A binder for this site on the DUF3783 domain-containing protein from Oscillospiraceae had to cover a small nonpolar patch while satisfying the charged side chains and exposed backbone around it. Burying such polar groups costs energy unless new partners replace the water they lose.

Target sequence: MPNQESVLWYCPDPVLFSAARKAFAIQGVRVRPVSPEQMGETVGHLFGLKGFAAREESEAVPAAPAEPALVLSGFSRQRLDALLSAMKRAGVPFIAHKAMLTPTNVSWTFAQLCEELSREHQAVTGGGAAHSGQ

Starting minibinder, 94 residues: SRERAKRRGVEQFAPLLRELEAILRAEGASAAQIEEVRDLDVDILVRIAESAARRAGPGASEEELFEFFSSLLSNYFAGDEVLSRRFERLKRRL

All structures and outcomes here were computed, and the rankings reflect predicted interface quality untested by experiment.

At the start, Arg47 and Ile48 on the binder's third helix covered the patch formed by target Ala25 and Ile26. The fourth helix lay against target Arg21 and Lys22 and the strand carrying Arg30 and Val31. Each trial edited the incumbent, the best design so far, and was compared with it.

In trial 1, p.Tyr76Glu underperformed the starting design in silico by a wide margin. Binder Tyr76, on the fourth helix, had rested against target Arg21 and Lys22, its backbone hydrogen-bonded to Arg21. The variant could not be placed reliably, suggesting that a complementary charge was no substitute for nonpolar packing here.

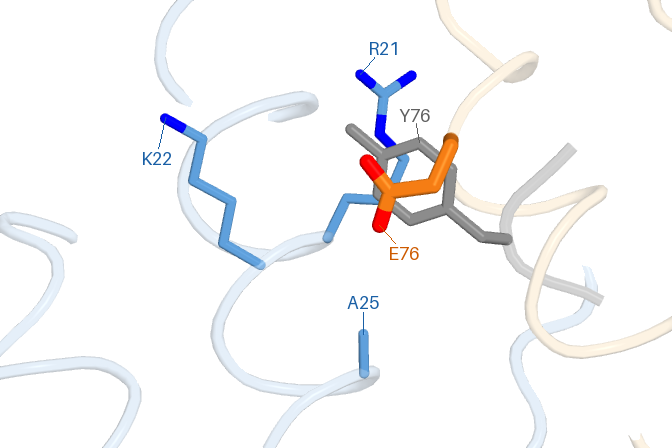
The p.Tyr76Glu edit, with the old side chain in gray, the new one in orange, and target Arg21, Lys22 and Ala25 in blue. Each close-up shows one of several predicted models, with close polar atoms joined by dashes; only those that persist from model to model count as bonds in the text.

Trial 2 combined p.Glu36Asp + p.Ile48Pro and heavily underperformed. Binder Glu36, on the second helix, had formed a salt bridge with target Arg21, while binder Ile48 had covered the nonpolar patch. No dependable complex emerged. Proline can disrupt a helix and aspartate has less reach than glutamate, so either edit could have been responsible.

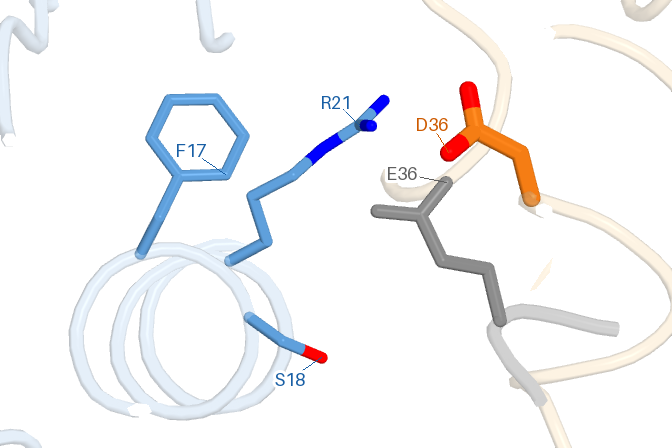
The p.Glu36Asp edit beside target Phe17, Ser18 and Arg21.

With p.Ser71Gln, trial 3 greatly underperformed. Binder Ser71, on the fourth helix, had hydrogen-bonded to target Arg30. Glutamine can also form hydrogen bonds, but the variant's placement was too uncertain to explain the loss.

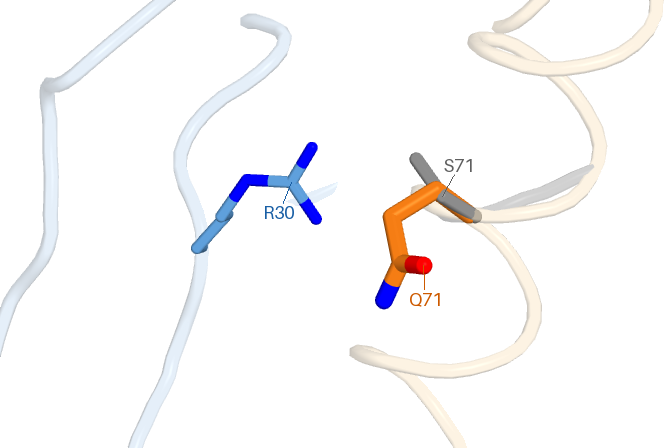
The p.Ser71Gln variant laid onto the earlier design's pose, near target Arg30.

Trial 4 introduced p.Ile48Leu, which underperformed severely. Binder Ile48 had sat against target Ala25 and Ile26, and its isomer gave no credible binding geometry. The patch may have been sensitive to where the side chain branched.

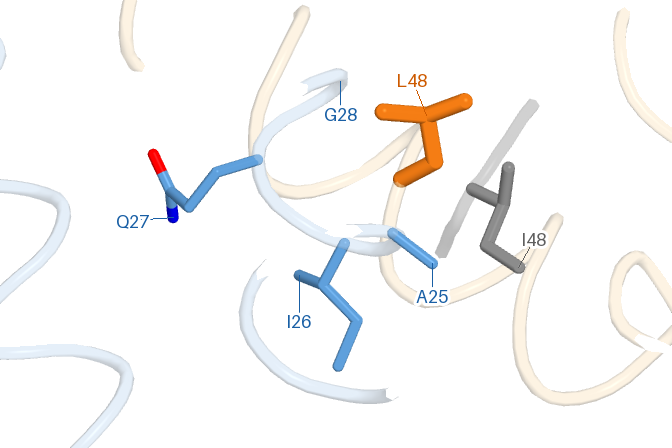
The p.Ile48Leu edit with target Ala25, Ile26, Gln27 and Gly28.

In trial 5, p.Ser71Glu outperformed the starting design in silico by a wide margin and became the incumbent. Serine's hydrogen bond to target Arg30 gave way to a salt bridge and packing against the same residue. Since the similarly sized glutamine had fared poorly, the negative charge probably supplied the benefit.

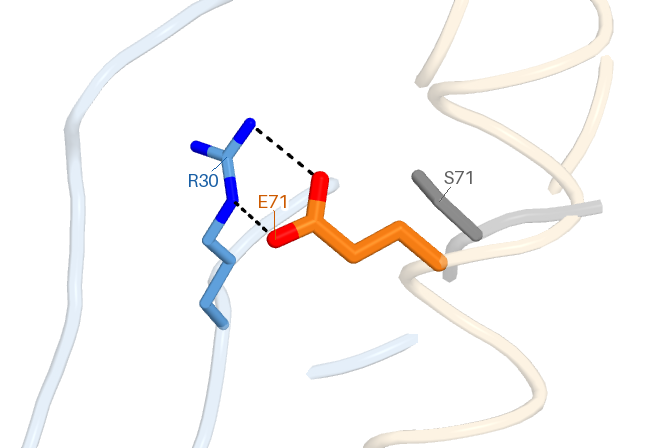
The p.Ser71Glu edit beside target Arg30.

Trial 6, p.Glu71Met + p.Leu72Met, greatly underperformed the incumbent. Binder Met71 lay against target Met1 instead of pairing with Arg30, while binder Met72 kept leucine's contact with target Gly28. The binder shifted, gaining some contacts but losing hydrogen bonds to target Ser18, Gln27 and Gly28. The missing salt bridge was a plausible cause, though neither edit was tested alone.

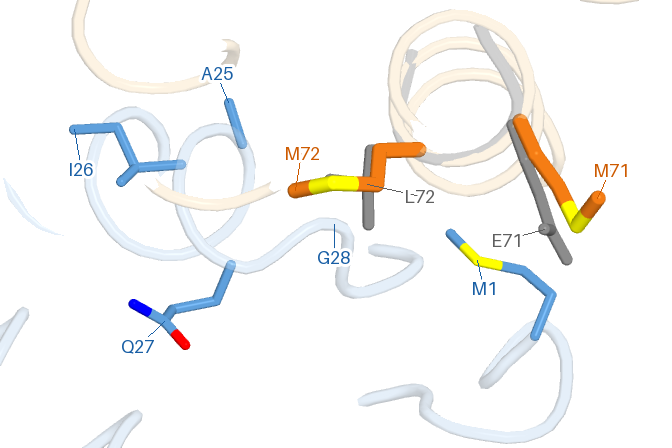
The p.Glu71Met + p.Leu72Met edits, with the old binder laid onto the new pose, near target Met1 and Ala25 through Gly28.

The p.Tyr76Leu edit of trial 7 roughly matched the incumbent and was not kept. Leucine preserved the backbone hydrogen bond to target Arg21 and the packing against Arg21 and Lys22, and also reached Ala25. The aromatic ring appeared dispensable.

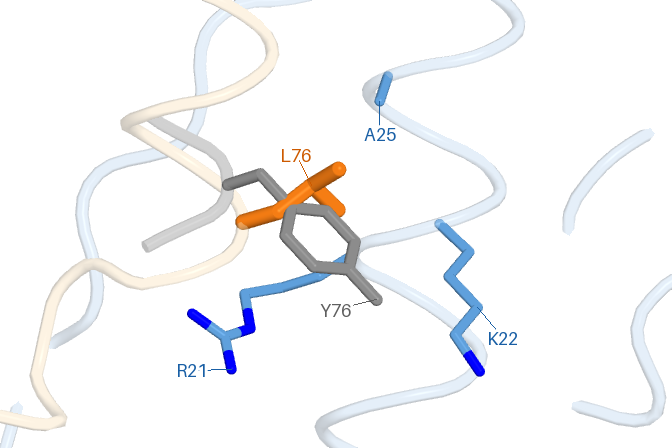
The p.Tyr76Leu edit with target Arg21, Lys22 and Ala25.

In trial 8, p.Arg55Asn underperformed. Binder Arg55, on the third helix, had touched target Asn3 and formed a salt bridge with Glu5, despite lying against the like-charged Arg79. Asparagine kept the Asn3 contact and hydrogen-bonded to the target backbone at Gln27 and Gly28, but binder Ser51 lost its bonds to those residues. The Glu5 bridge disappeared, as did that between binder Glu36 and target Arg21, probably outweighing any relief from repulsion.

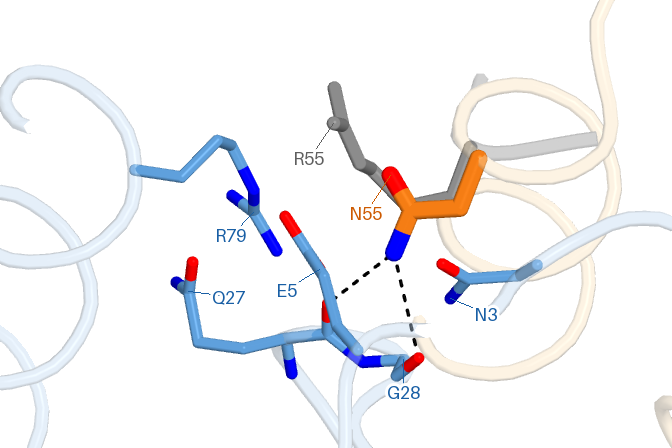
The p.Arg55Asn edit among target Asn3, Glu5, Gln27, Gly28 and Arg79.

Trial 9 tested p.Ser51His, and it underperformed badly. Binder Ser51, on the third helix, had hydrogen-bonded to the target backbone at Ile26, Gln27 and Gly28. The variant found no convincing placement, perhaps because a ring could not fit so close to the main chain.

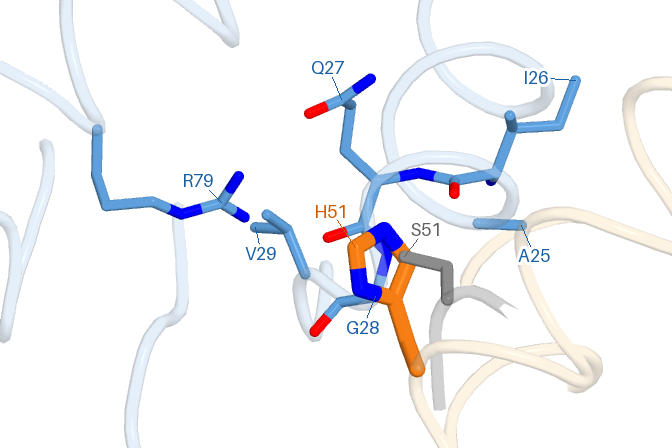
The p.Ser51His variant laid onto the earlier design's pose, near target Ala25 through Val29 and Arg79.

Trial 10 combined p.Ala56Val + p.Asn75Asp and outperformed the incumbent, so both edits were carried forward. On the binder's fourth helix, Asp75 retained asparagine's contact with target Arg30 and hydrogen bond to the Val31 backbone, adding a salt bridge to Arg30 and packing against Val31. Binder position 56 only grazed the target's amino terminus before and after, and binder Ser51 lost its bonds to target Gln27 and Gly28. The new charge pair offered a plausible explanation, but the two edits' contributions were not separated.

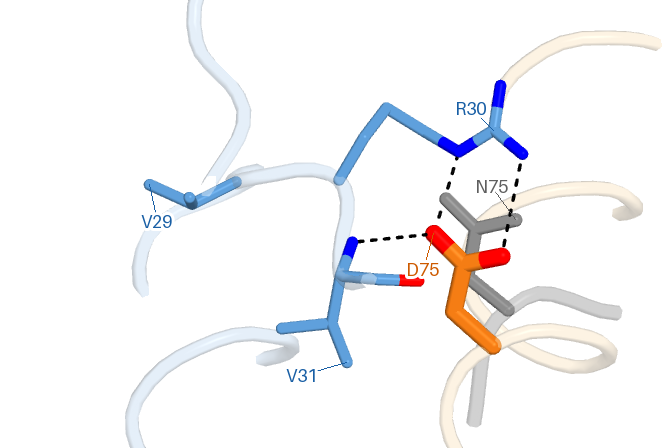
The p.Asn75Asp edit beside target Val29, Arg30 and Val31.

With p.Arg55Phe, trial 11 heavily underperformed in silico. The ring lay along target Pro2, Asn3 and Gln4, giving up arginine's salt bridge to Glu5 and contacts with Gly28 and Arg79. Binder Asp39 also lost its bridge to target Lys22, and binder Arg54 came near the like-charged target Arg79. Extra packing apparently could not replace charge pairing.

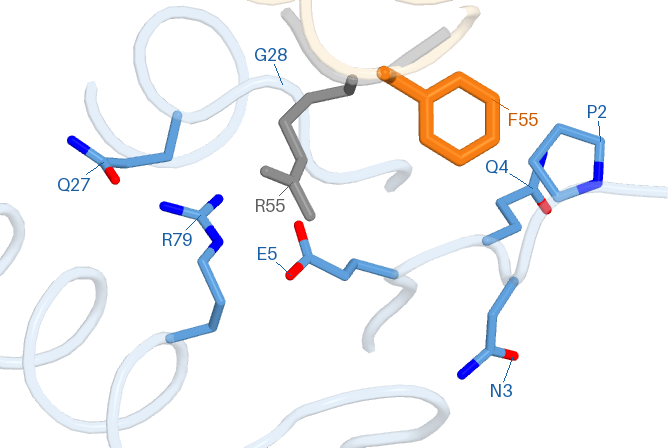
The p.Arg55Phe edit with target Pro2 through Glu5, Gly28 and Arg79.

In trial 12, p.Phe68Arg + p.Tyr76Gln underperformed by a large margin. Binder Phe68, on the fourth helix, had leaned against target Asn3 and Arg30, whereas arginine merely brushed target Gln4. Binder Gln76 hydrogen-bonded with target Arg21 but lacked tyrosine's packing against Arg21 and Lys22. Lost nonpolar contact at either position could have mattered.

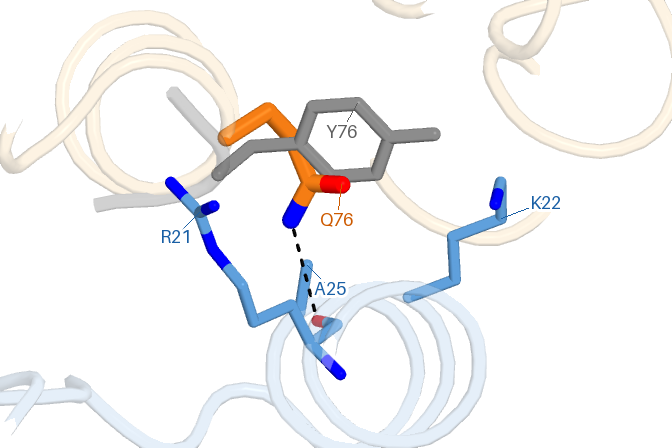
The p.Tyr76Gln edit near target Arg21, Lys22 and Ala25.

Trial 13, p.Asp75Val, greatly underperformed. Valine sat against target Arg21 and Ala25, forfeiting aspartate's salt bridge to Arg30 and hydrogen bond to the Val31 backbone. The bridge from binder Asp39 to target Lys22 also went. A polar side chain, whether asparagine or aspartate, seemed necessary to hold this position against the strand.

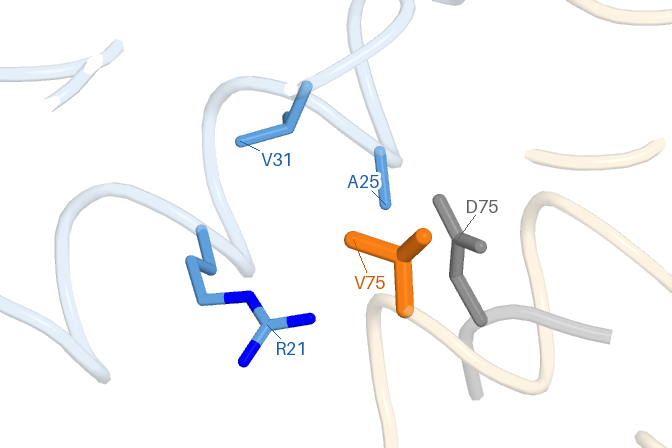
The p.Asp75Val edit, with the old binder laid onto the new pose, near target Arg21, Ala25 and Val31.

The pair p.Ile44Arg + p.Glu71Gln underperformed severely in trial 14. Binder Ile44, on the third helix, had only skimmed target Ile26, while binder Glu71 had paired with target Arg30. No trustworthy arrangement was predicted. Both edits made the binder more positive, which likely suited this basic surface poorly.

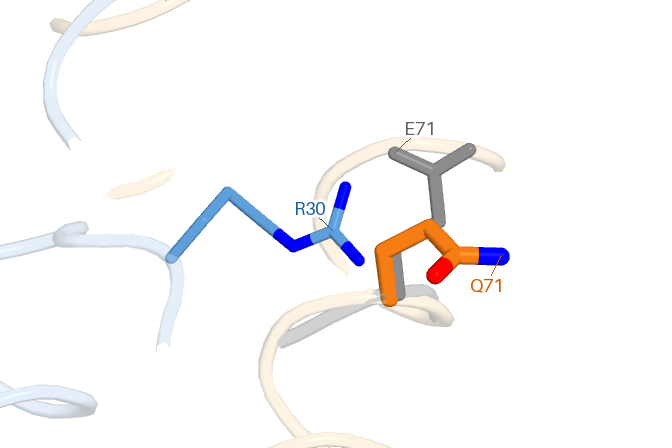
The p.Glu71Gln edit near target Arg30, with the variant laid onto the earlier design's pose.

In trial 15, p.Tyr76Phe came out about level with the incumbent, which stayed in place. Phenylalanine reproduced tyrosine's contacts with target Arg21 and Lys22, suggesting that the hydroxyl contributed little. Elsewhere, binder Val56 reached target Pro2 and binder Leu72 left target Arg30.

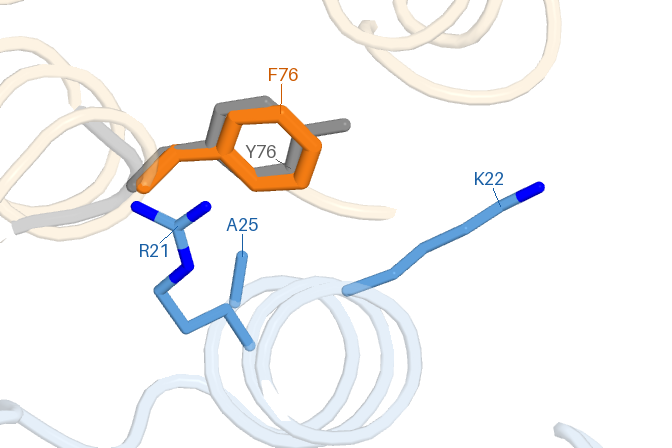
The p.Tyr76Phe edit beside target Arg21, Lys22 and Ala25.

Trial 16 applied p.Arg55Asn to the newer incumbent and greatly underperformed it. Asparagine touched target Asn3 and hydrogen-bonded to the Gln27 backbone, but lacked arginine's salt bridge to target Glu5. Every replacement at this position shared that loss, making it a likely cause.

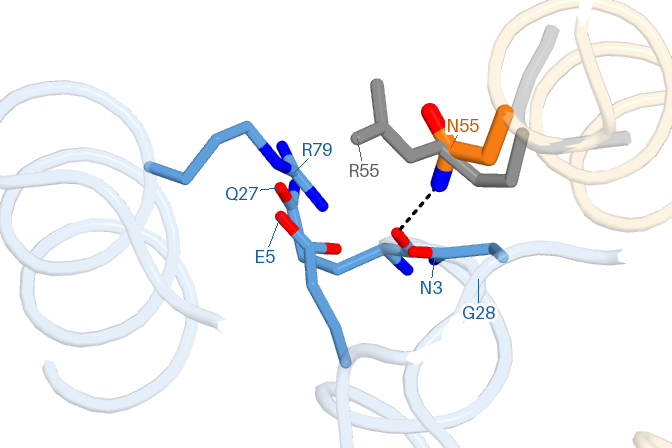
The p.Arg55Asn edit with target Asn3, Glu5, Gln27, Gly28 and Arg79.

Trial 17 applied p.Tyr76Leu to the same incumbent and outperformed it in silico, so the edit was kept. Leucine again preserved tyrosine's contacts with target Arg21 and Lys22 and added Ala25. Fuller coverage of the patch may have helped, but the same contacts had brought no gain in trial 7, and they did not explain the difference.

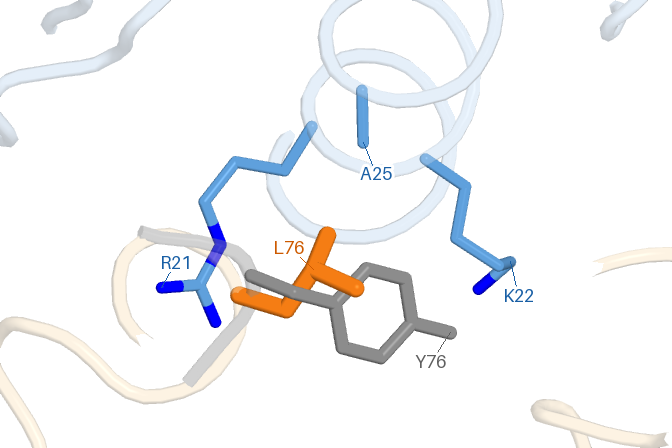
The p.Tyr76Leu edit near target Arg21, Lys22 and Ala25.

The best design overall carried p.Ala56Val + p.Ser71Glu + p.Asn75Asp + p.Tyr76Leu. It far outperformed the start in silico, and its interface was predicted with confidence.

Final sequence: SRERAKRRGVEQFAPLLRELEAILRAEGASAAQIEEVRDLDVDILVRIAESAARRVGPGASEEELFEFFSELLSDLFAGDEVLSRRFERLKRRL

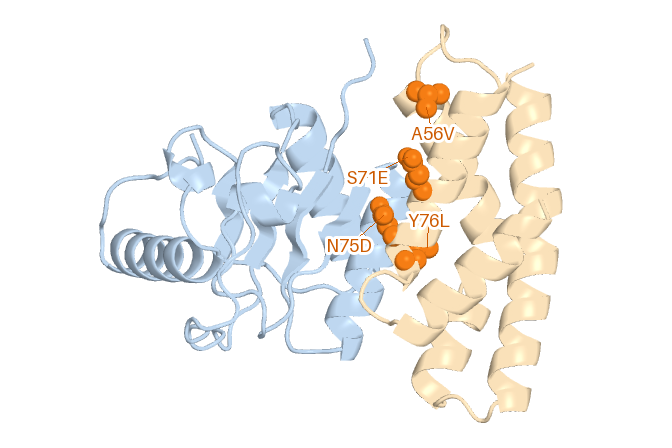
The whole final complex, with the target in pale blue, the binder in pale orange, and side chains that differ from the start as orange spheres.

Against this target, the predictions favored acidic side chains at binder positions 71 and 75, both paired with target Arg30, with the clearest evidence for Glu71. They favored binder Arg55 opposite target Glu5, and the best design retained binder Glu36 and Asp39 opposite target Arg21 and Lys22. Between these charge pairs, they preferred binder Ile48 on the nonpolar patch and the small Ser51 against the target backbone. Binder position 76 called for hydrophobic bulk, with leucine matching or exceeding tyrosine depending on the background. Binder Phe68 and Leu72 supplied further packing, though neither was edited alone. The predictions argued against neutralizing the acids near target Arg30, replacing binder Arg55, crowding position 51, reshaping Ile48, or putting a strongly polar side chain at position 76.